The target is low molecular weight protein antigen 7 from Mycobacterium. Its binding site is a long, mostly helical surface, where leucines and tryptophans lie among histidines and charged side chains. The starting design, an 83-residue minibinder, lays two helices and their connecting loop along it.

Target sequence: MSQITYQYPAMLAHVGEMRTHNASLRSIGSTIGTEQAALAANWQGDTGQTANQWLSQWNQAQEELAQRHNNLVEIHEQNTMNMMNYDQNEAAKWV

Starting binder sequence: MSRRELRRALKEELRQIKRVQTETYPEEGKFIRQLLKKFGDDDDDDEDSRPILRRFKRPFRELKKAFDDEHDNIDKLEDDVED

Predicted complex (target, then binder):
Amino acid sequence: MSQITYQYPAMLAHVGEMRTHNASLRSIGSTIGTEQAALAANWQGDTGQTANQWLSQWNQAQEELAQRHNNLVEIHEQNTMNMMNYDQNEAAKWV
Amino acid sequence: MSRRELRRALKEELRQIKRVQTETYPEEGKFIRQLLKKFGDDDDDDEDSRPILRRFKRPFRELKKAFDDEHDNIDKLEDDVED
Repeated sequence: MSQITYQYPAMLAHVGEMRTHNASLRSIGSTIGTEQAALAANWQGDTGQTANQWLSQWNQAQEELAQRHNNLVEIHEQNTMNMMNYDQNEAAKWV
Repeated sequence: MSRRELRRALKEELRQIKRVQTETYPEEGKFIRQLLKKFGDDDDDDEDSRPILRRFKRPFRELKKAFDDEHDNIDKLEDDVED
């Protein structure tokens, strides 16, 4: 007998946890952006500009990641709800 | 959007998240250490270190932990979808 491969209530709980985690990721990204602004204001020369370019790429990737995590969470929630509704509709056909 | 189309979209977003993490943040701790090392001896907490560089250490450490936690959440999601 194989292990239980999915549980709808647990999948919905994961959606909630992922939403909370996405908010934490955005907060950390904002903190790093604040420190990058302080670096840009206080560090000059070629080395400082190189560091700011690398940190700017990090901020852009962080924003893309946050958007994709939000997309993932929304799709996962909708998919979980559709699977639950499909199971209910299949059971109703036999009445 | 159909149930099958939603699952396909879900797996596609998972691929893109893994791509972004692997290509841009493949080893955030390593990349961050390389950045700090390039700007001086960041292992020195004395006279040669710039105070601004020390302010990056904790936020990037917290970011790495958050990505490790995100990896665990994605593993759980992939188990749910694999069925």

Nothing here is measured at the bench; all structures and changes in binding are computed predictions. Each mutant is compared with the parent sequence, the best design up to that point.

## Positions 24 and 73

Suppose T to E at position 24 and N to L at position 73 are introduced into the binder. What happens to its binding? It is predicted to improve greatly, and this mutant becomes the parent sequence.

On the binder's second helix, N73 only grazes the target, whereas L73 rests against target E17 and M18, plausibly burying more nonpolar surface. On the first helix, position 24 trades contact with target A61 for a backbone hydrogen bond to target Q57, despite the like charge of nearby E64. Because the substitutions arrive together, neither can take the credit alone.

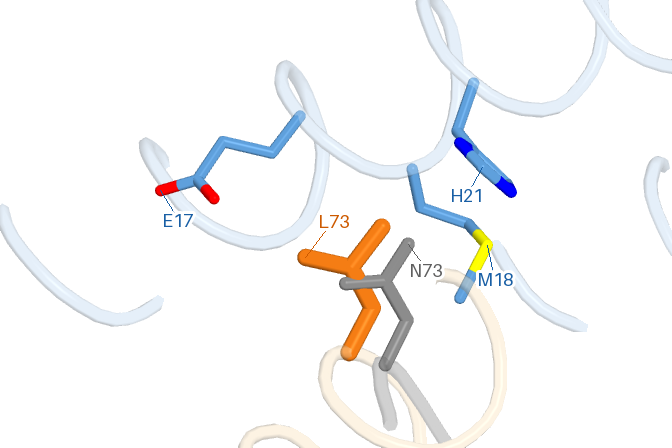
N to L at binder position 73 beside target E17, M18 and H21, with the old side chain gray, the new one orange and target residues blue. Each close-up shows one of several predicted models, with close polar atoms joined by dashes; the discussion ignores those that don't recur across predictions.

## Proline at 39

Could F to P at position 39 cost the binder some of its grip? No, the modelled grip stays about as before, and the parent sequence is kept.

Binder F39, at the end of the first helix, lies against target W43, while proline finds no lasting partner. Binder K38 also loses W43, but binder I52 gains target L39. In this arrangement the ring appears dispensable.

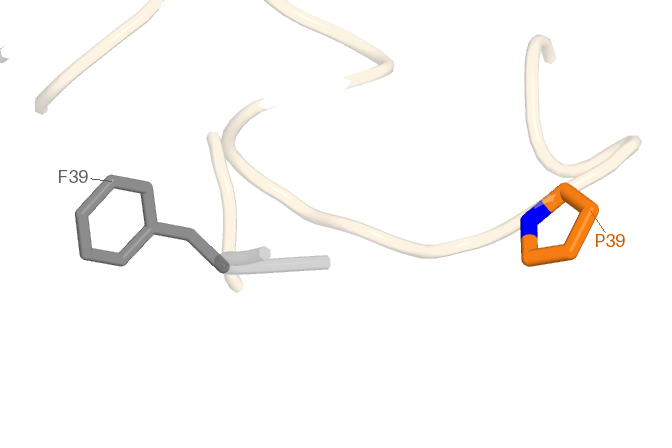
F to P at binder position 39, with the old binder laid onto the new pose and no target residue near enough to draw.

## Positions 60 and 66

Does the mutant with F to V at position 60 and A to V at position 66 retain less affinity than the parent sequence? No, it is predicted to retain about the same, and neither substitution is kept.

Binder F60 reaches target I32, W54 and W58, all lost to the shorter valine. Binder V66 leans on target H21 and L25, without alanine's backbone hydrogen bond to H21. The binder also shifts, and new contacts, including a salt bridge from its R3 to target D87, may offset the losses.

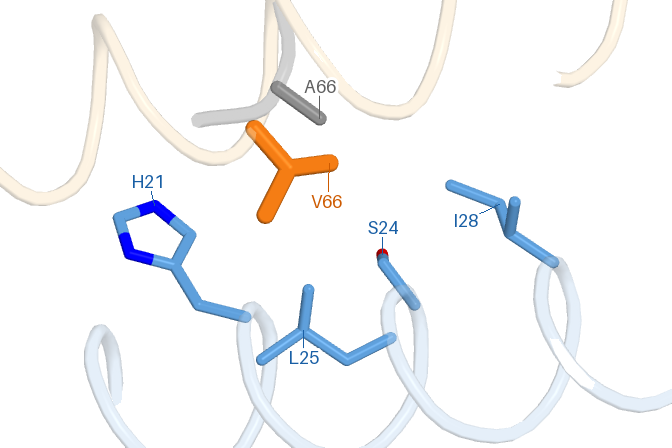
A to V at binder position 66, with target H21, S24, L25 and I28.

## Arginine at 24

Does E to R at position 24 make this a weaker binder? Yes, it is predicted to be weaker, so glutamate stays.

Arginine touches target A61 but gives up the backbone hydrogen bond to target Q57, and binder P26 loses target W54. Removing the like charge near target E64 looks attractive on paper, but apparently does not repay these losses.

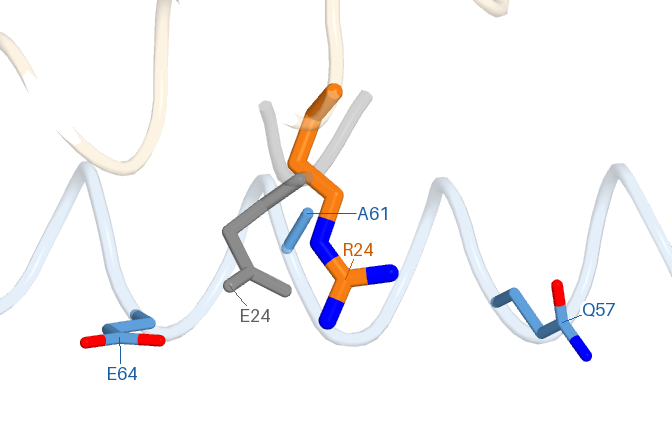
E to R at binder position 24, with target Q57, A61 and E64.

## Alanine at 10

Suppose L to A at position 10 is introduced. What happens to binding? Little change is predicted, and the parent sequence stands.

Binder L10 fits against target L72, I75 and H76, while alanine only skims the first two. New contacts elsewhere, such as binder L6 with target I75, may compensate for the missing bulk.

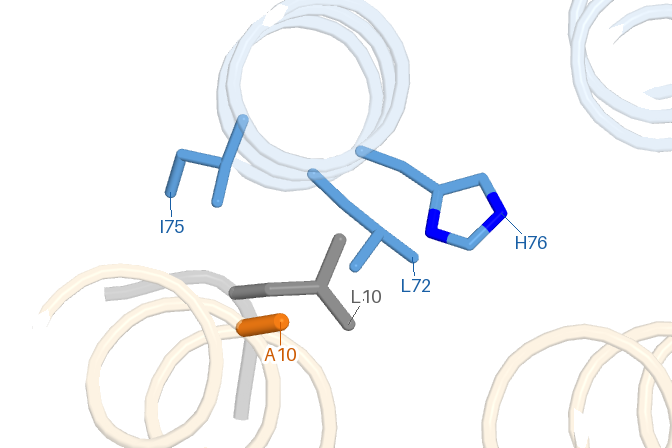
L to A at binder position 10, with target L72, I75 and H76.

## Valine at 13

Could E to V at position 13 cost the binder some of its grip? Yes, the computed grip loosens, and valine is dropped.

Binder E13 forms a salt bridge with target R68 and touches N71 and L72. With valine, the binder shifts, bringing this first-helix position against target L72, I75 and H76. Valine's side chain offers neither charge nor hydrogen bonding, so its packing may be a poor trade for the salt bridge.

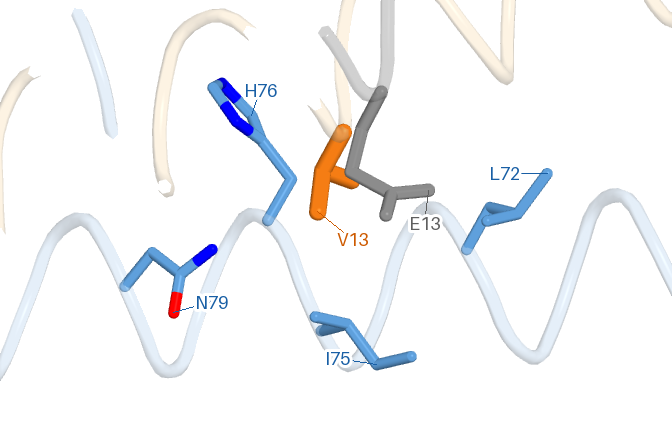
E to V at binder position 13, with target L72, I75, H76 and N79 and the old binder laid onto the new pose.

## Lysine at 69

Does the mutant with D to K at position 69 retain less affinity than the parent sequence? No, its predicted affinity is much the same, and it is not adopted.

Binder D69 hardly reaches target H21, while the longer lysine lies against it. Neither forms a salt bridge with the target, which may be why reversing the charge matters so little.

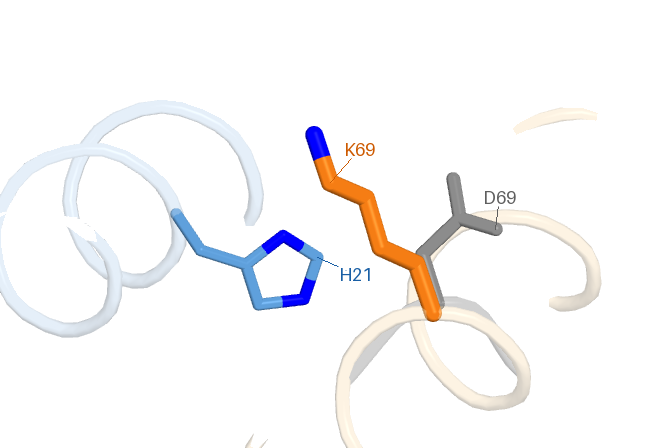
D to K at binder position 69, with target H21.

## Threonine at 81

Does V to T at position 81 make this a weaker binder? No, modelled binding is essentially unchanged, and valine stays.

Near the binder's C-terminus, both side chains merely brush target H76 and N79. Threonine has nearly valine's shape, and its hydroxyl gains no hydrogen bond to the target.

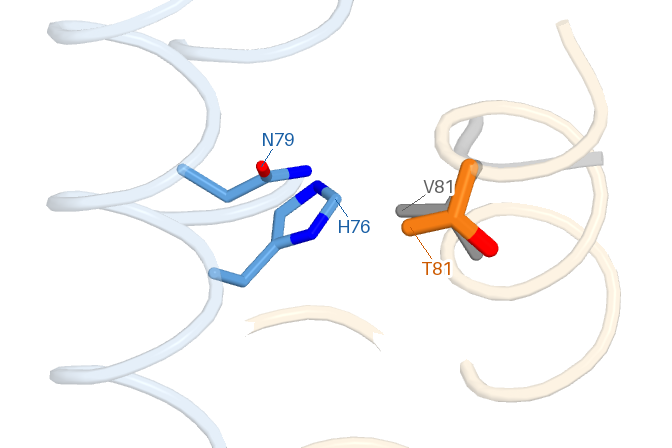
V to T at binder position 81, with target H76 and N79.

## Positions 14 and 73

Suppose L to M at position 14 and L to R at position 73 are introduced. What happens to binding? It is expected to weaken sharply, and both are discarded.

The binder docks differently. Its position 14 moves from target L72 to H76, while its R73 forms a salt bridge with target E17 and touches H14, abandoning leucine's contact with M18. Losing that nonpolar packing may hurt, but the two substitutions' effects cannot be separated.

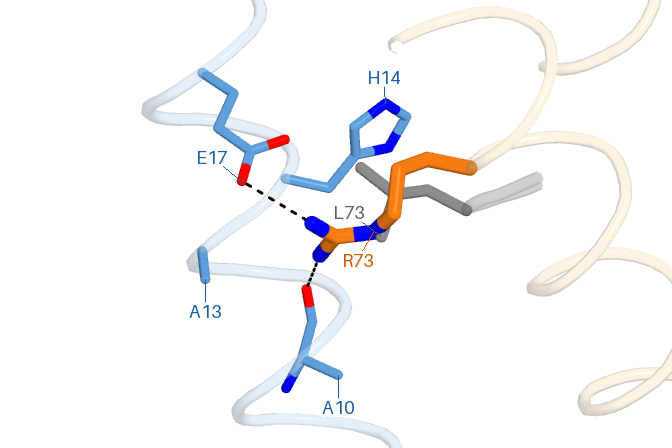
L to R at binder position 73, with target A10, A13, H14 and E17 and the old binder laid onto the new pose.

## Valine at 6

Could L to V at position 6 cost the binder some of its grip? No, the predicted grip holds about steady, and the parent sequence is kept.

Early in the first helix, binder L6 touches target Q78 and N79, and the shorter valine keeps only N79. Leucine's extra contact with a polar neighbor seems to be worth little.

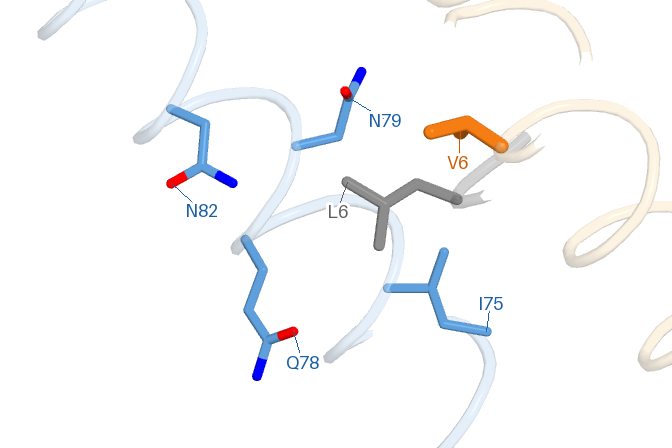
L to V at binder position 6, with target I75, Q78, N79 and N82.

## Serine at 13

Does the mutant with E to S at position 13 retain less affinity than the parent sequence? No, it is predicted to hold more, and it becomes the new parent sequence.

The salt bridge to target R68 goes, and the binder shifts so that its S13 sits against target I75 and H76, hydrogen bonding to H76 and N79. Binder R3 now pairs with target D87, binder L6 meets target Y86, and binder R7 hydrogen bonds to target Y6. Valine also shifts the binder, so serine's advantage plausibly lies in being both small and polar.

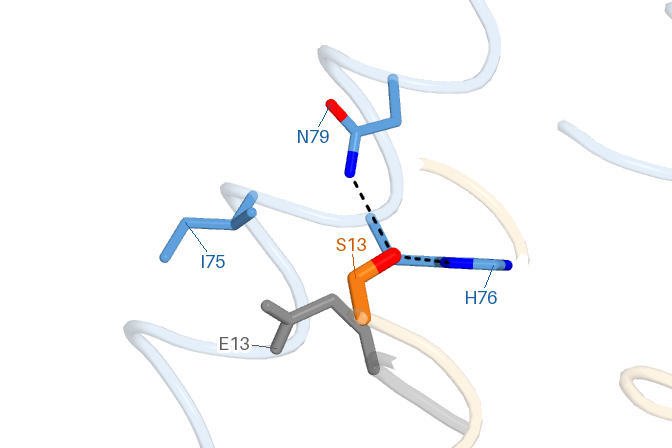
E to S at binder position 13, with target I75, H76 and N79 and the old binder laid onto the new pose.

## Serine at 66

Does A to S at position 66 make this a weaker binder? Yes, the prediction is weaker binding, so alanine stays.

Serine keeps the backbone hydrogen bond to target H21 and adds another through its side chain, but loses alanine's contact with target L25. A hydroxyl must shed water to enter an interface, and the extra bond may not cover that cost.

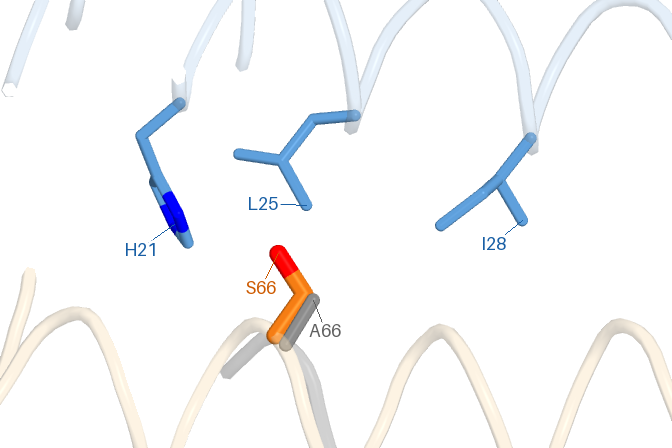
A to S at binder position 66, with target H21, L25 and I28.

## Lysine at 13

Suppose S to K at position 13 is introduced. What happens to binding? It is predicted to weaken greatly, and serine is retained.

This mutant cannot be placed reliably on the target, so its contacts are unknown. A long, positive side chain may not fit where serine nestles among target I75, H76 and N79, but that is only an inference.

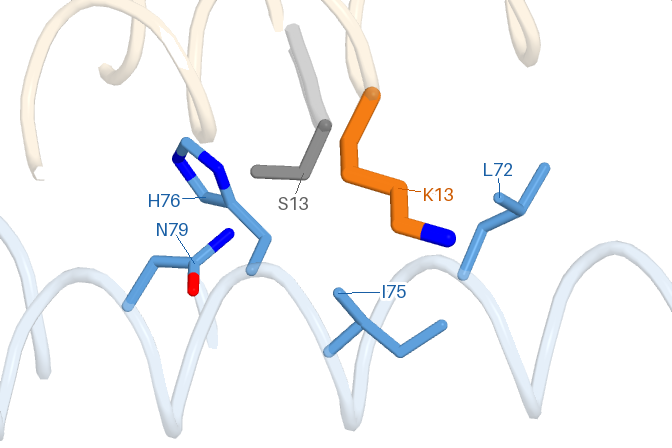
S to K at binder position 13, with the mutant laid onto the earlier design's pose beside target L72, I75, H76 and N79.

## Methionine at 73

Could L to M at position 73 cost the binder some of its grip? Yes, the modelled grip loosens a great deal, so leucine stays.

Methionine keeps leucine's contacts with target E17, M18 and H21 and adds H14. Around it, however, binder A66 loses its hydrogen bond to target H21, binder K76 its salt bridge with target E17, and binder D80 its packing against target H14. The longer, more flexible side chain may unsettle this stretch of helix.

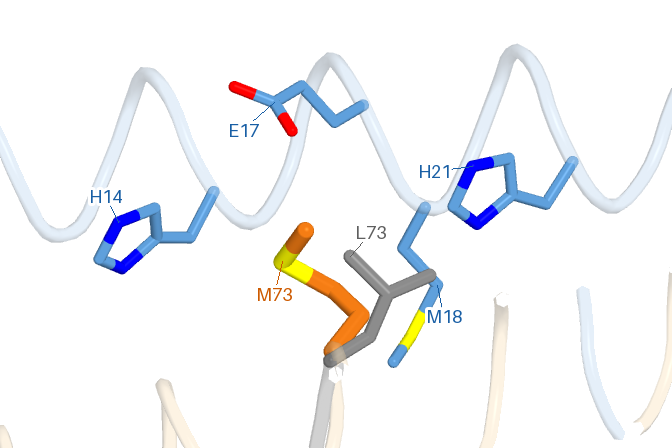
L to M at binder position 73, with target H14, E17, M18 and H21.

## Positions 13 and 28

Does the mutant with S to E at position 13 and E to Q at position 28 retain less affinity than the parent sequence? Yes, it is computed to retain less, and it is set aside.

Binder E13 preserves the hydrogen bonds to target H76 and N79, but binder L6 loses target Y86 and binder I17 loses target H76. Binder Q28 keeps the hydrogen bond to target W58 while leaving Q62. The result fits serine's earlier advantage over glutamate, though glutamine's share is unresolved.

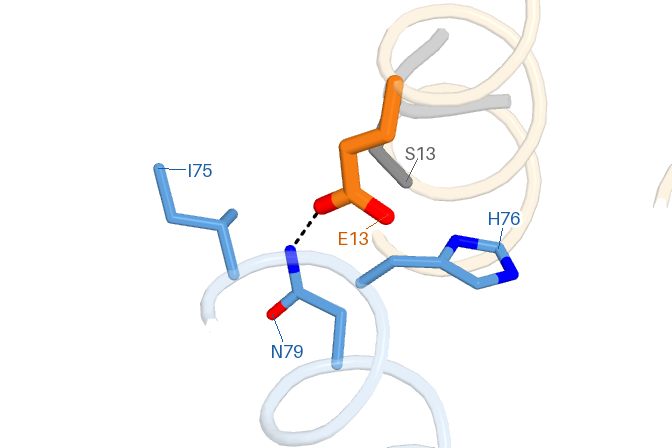
S to E at binder position 13, with target I75, H76 and N79.

## Phenylalanine at 6

Does L to F at position 6 make this a weaker binder? No, it is predicted to be a stronger one, and the mutant becomes the parent sequence.

Both side chains touch target N82, M83 and Y86, so the partners alone do not explain the gain. The broad aromatic ring may cover the methionine and tyrosine more fully than leucine does.

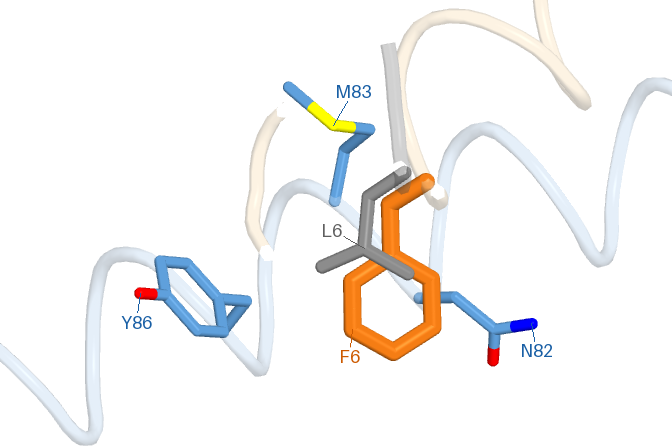
L to F at binder position 6, with target N82, M83 and Y86.

## Leucine at 39

Suppose F to L at position 39 is introduced. What happens to binding? It is expected to fall steeply, so phenylalanine stays.

Binder F39 now lies against target T47, T50, A51 and W54, whereas leucine scarcely reaches A51. Proline is tolerated in the earlier arrangement, where the ring meets only target W43. The same side chain seems to matter much more in its new surroundings.

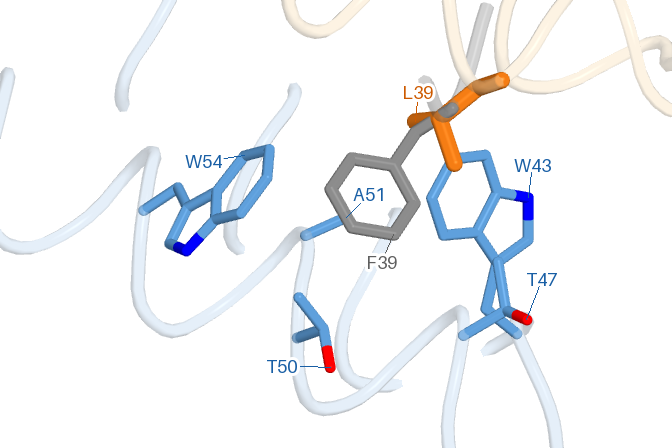
F to L at binder position 39, with target W43, T47, T50, A51 and W54.

## Serine at 70

Could E to S at position 70 cost the binder some of its grip? Yes, the predicted grip loosens, and glutamate is kept.

From the second helix, binder E70 spans target M18, H21 and H69 and hydrogen bonds to H69. Serine reaches only H21, and binder F60 loses target L55 and W58. Binder Q21 picks up a hydrogen bond to target H69, apparently too little to replace glutamate's reach.

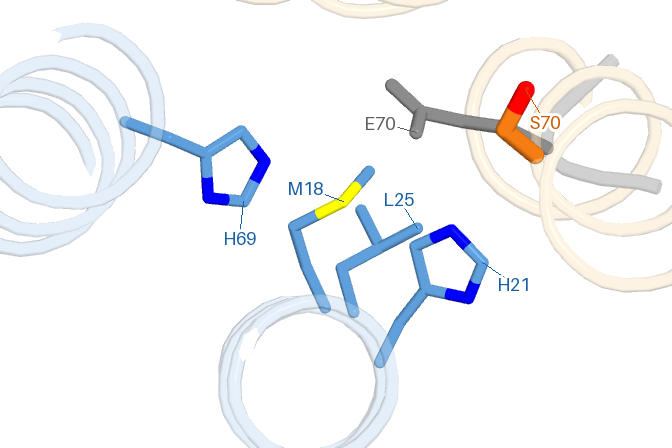
E to S at binder position 70, with target M18, H21, L25 and H69.

## Positions 27 and 32

Does the mutant with E to N at position 27 and I to V at position 32 retain less affinity than the parent sequence? Yes, it is predicted to retain far less, and neither substitution is kept.

Binder position 27 goes from no stable contact to grazing target W54, while the shorter V32 loses isoleucine's contact with target W58. Farther away, binder F6 loses target M83 and binder R7 its hydrogen bond to target Y6. Poorer packing against the tryptophan may contribute, but neither substitution is tested alone.

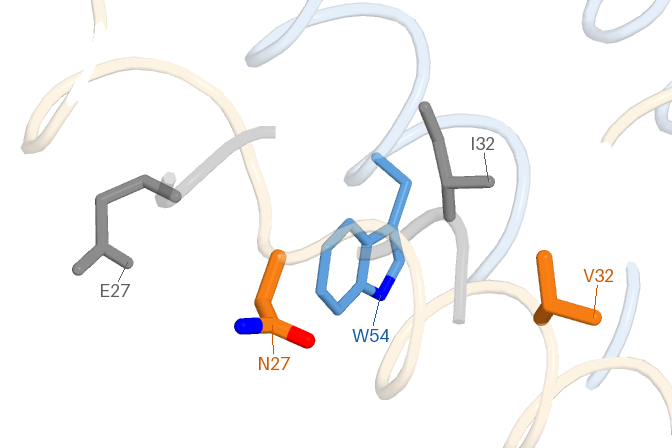
I to V at binder position 32 and E to N at position 27, with target W54 and the old binder laid onto the new pose.

## What the target wants

The best design is the mutant that adds L to F at position 6 to three earlier substitutions: T to E at position 24, N to L at position 73 and E to S at position 13. It is predicted to bind far better than the starting design, and its interface is modelled with confidence.

Final binder sequence: MSRREFRRALKESLRQIKRVQTEEYPEEGKFIRQLLKKFGDDDDDDEDSRPILRRFKRPFRELKKAFDDEHDLIDKLEDDVED

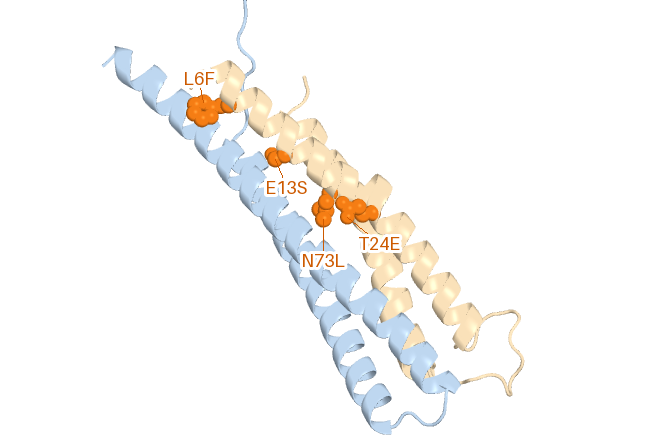
The final complex, with the target pale blue, the binder pale orange and side chains that differ from the start as orange spheres.

On the binder's first helix, the predictions favor an aromatic ring at position 6 against target M83 and Y86, and a small polar serine at 13 bonding to target H76 and N79. They prefer glutamate to arginine at binder position 24, which ends up in a salt bridge with target R68. Binder F39 against target W54 is strongly favored over leucine, and binder I32 against target W58 is probably worth preserving.

On the second helix, they favor alanine over serine at 66, a glutamate at 70 that reaches target H69, and leucine at 73 against target M18. Binder F56, F60 and L63 supply further nonpolar contact, though their individual worth is untested.

The predictions argue against valine, glutamate or lysine at binder position 13, methionine and possibly arginine at 73, and shortening 70 to serine. They also caution against assuming that an extra hydrogen bond will help, or that a position tolerant in one arrangement will stay so after the binder shifts.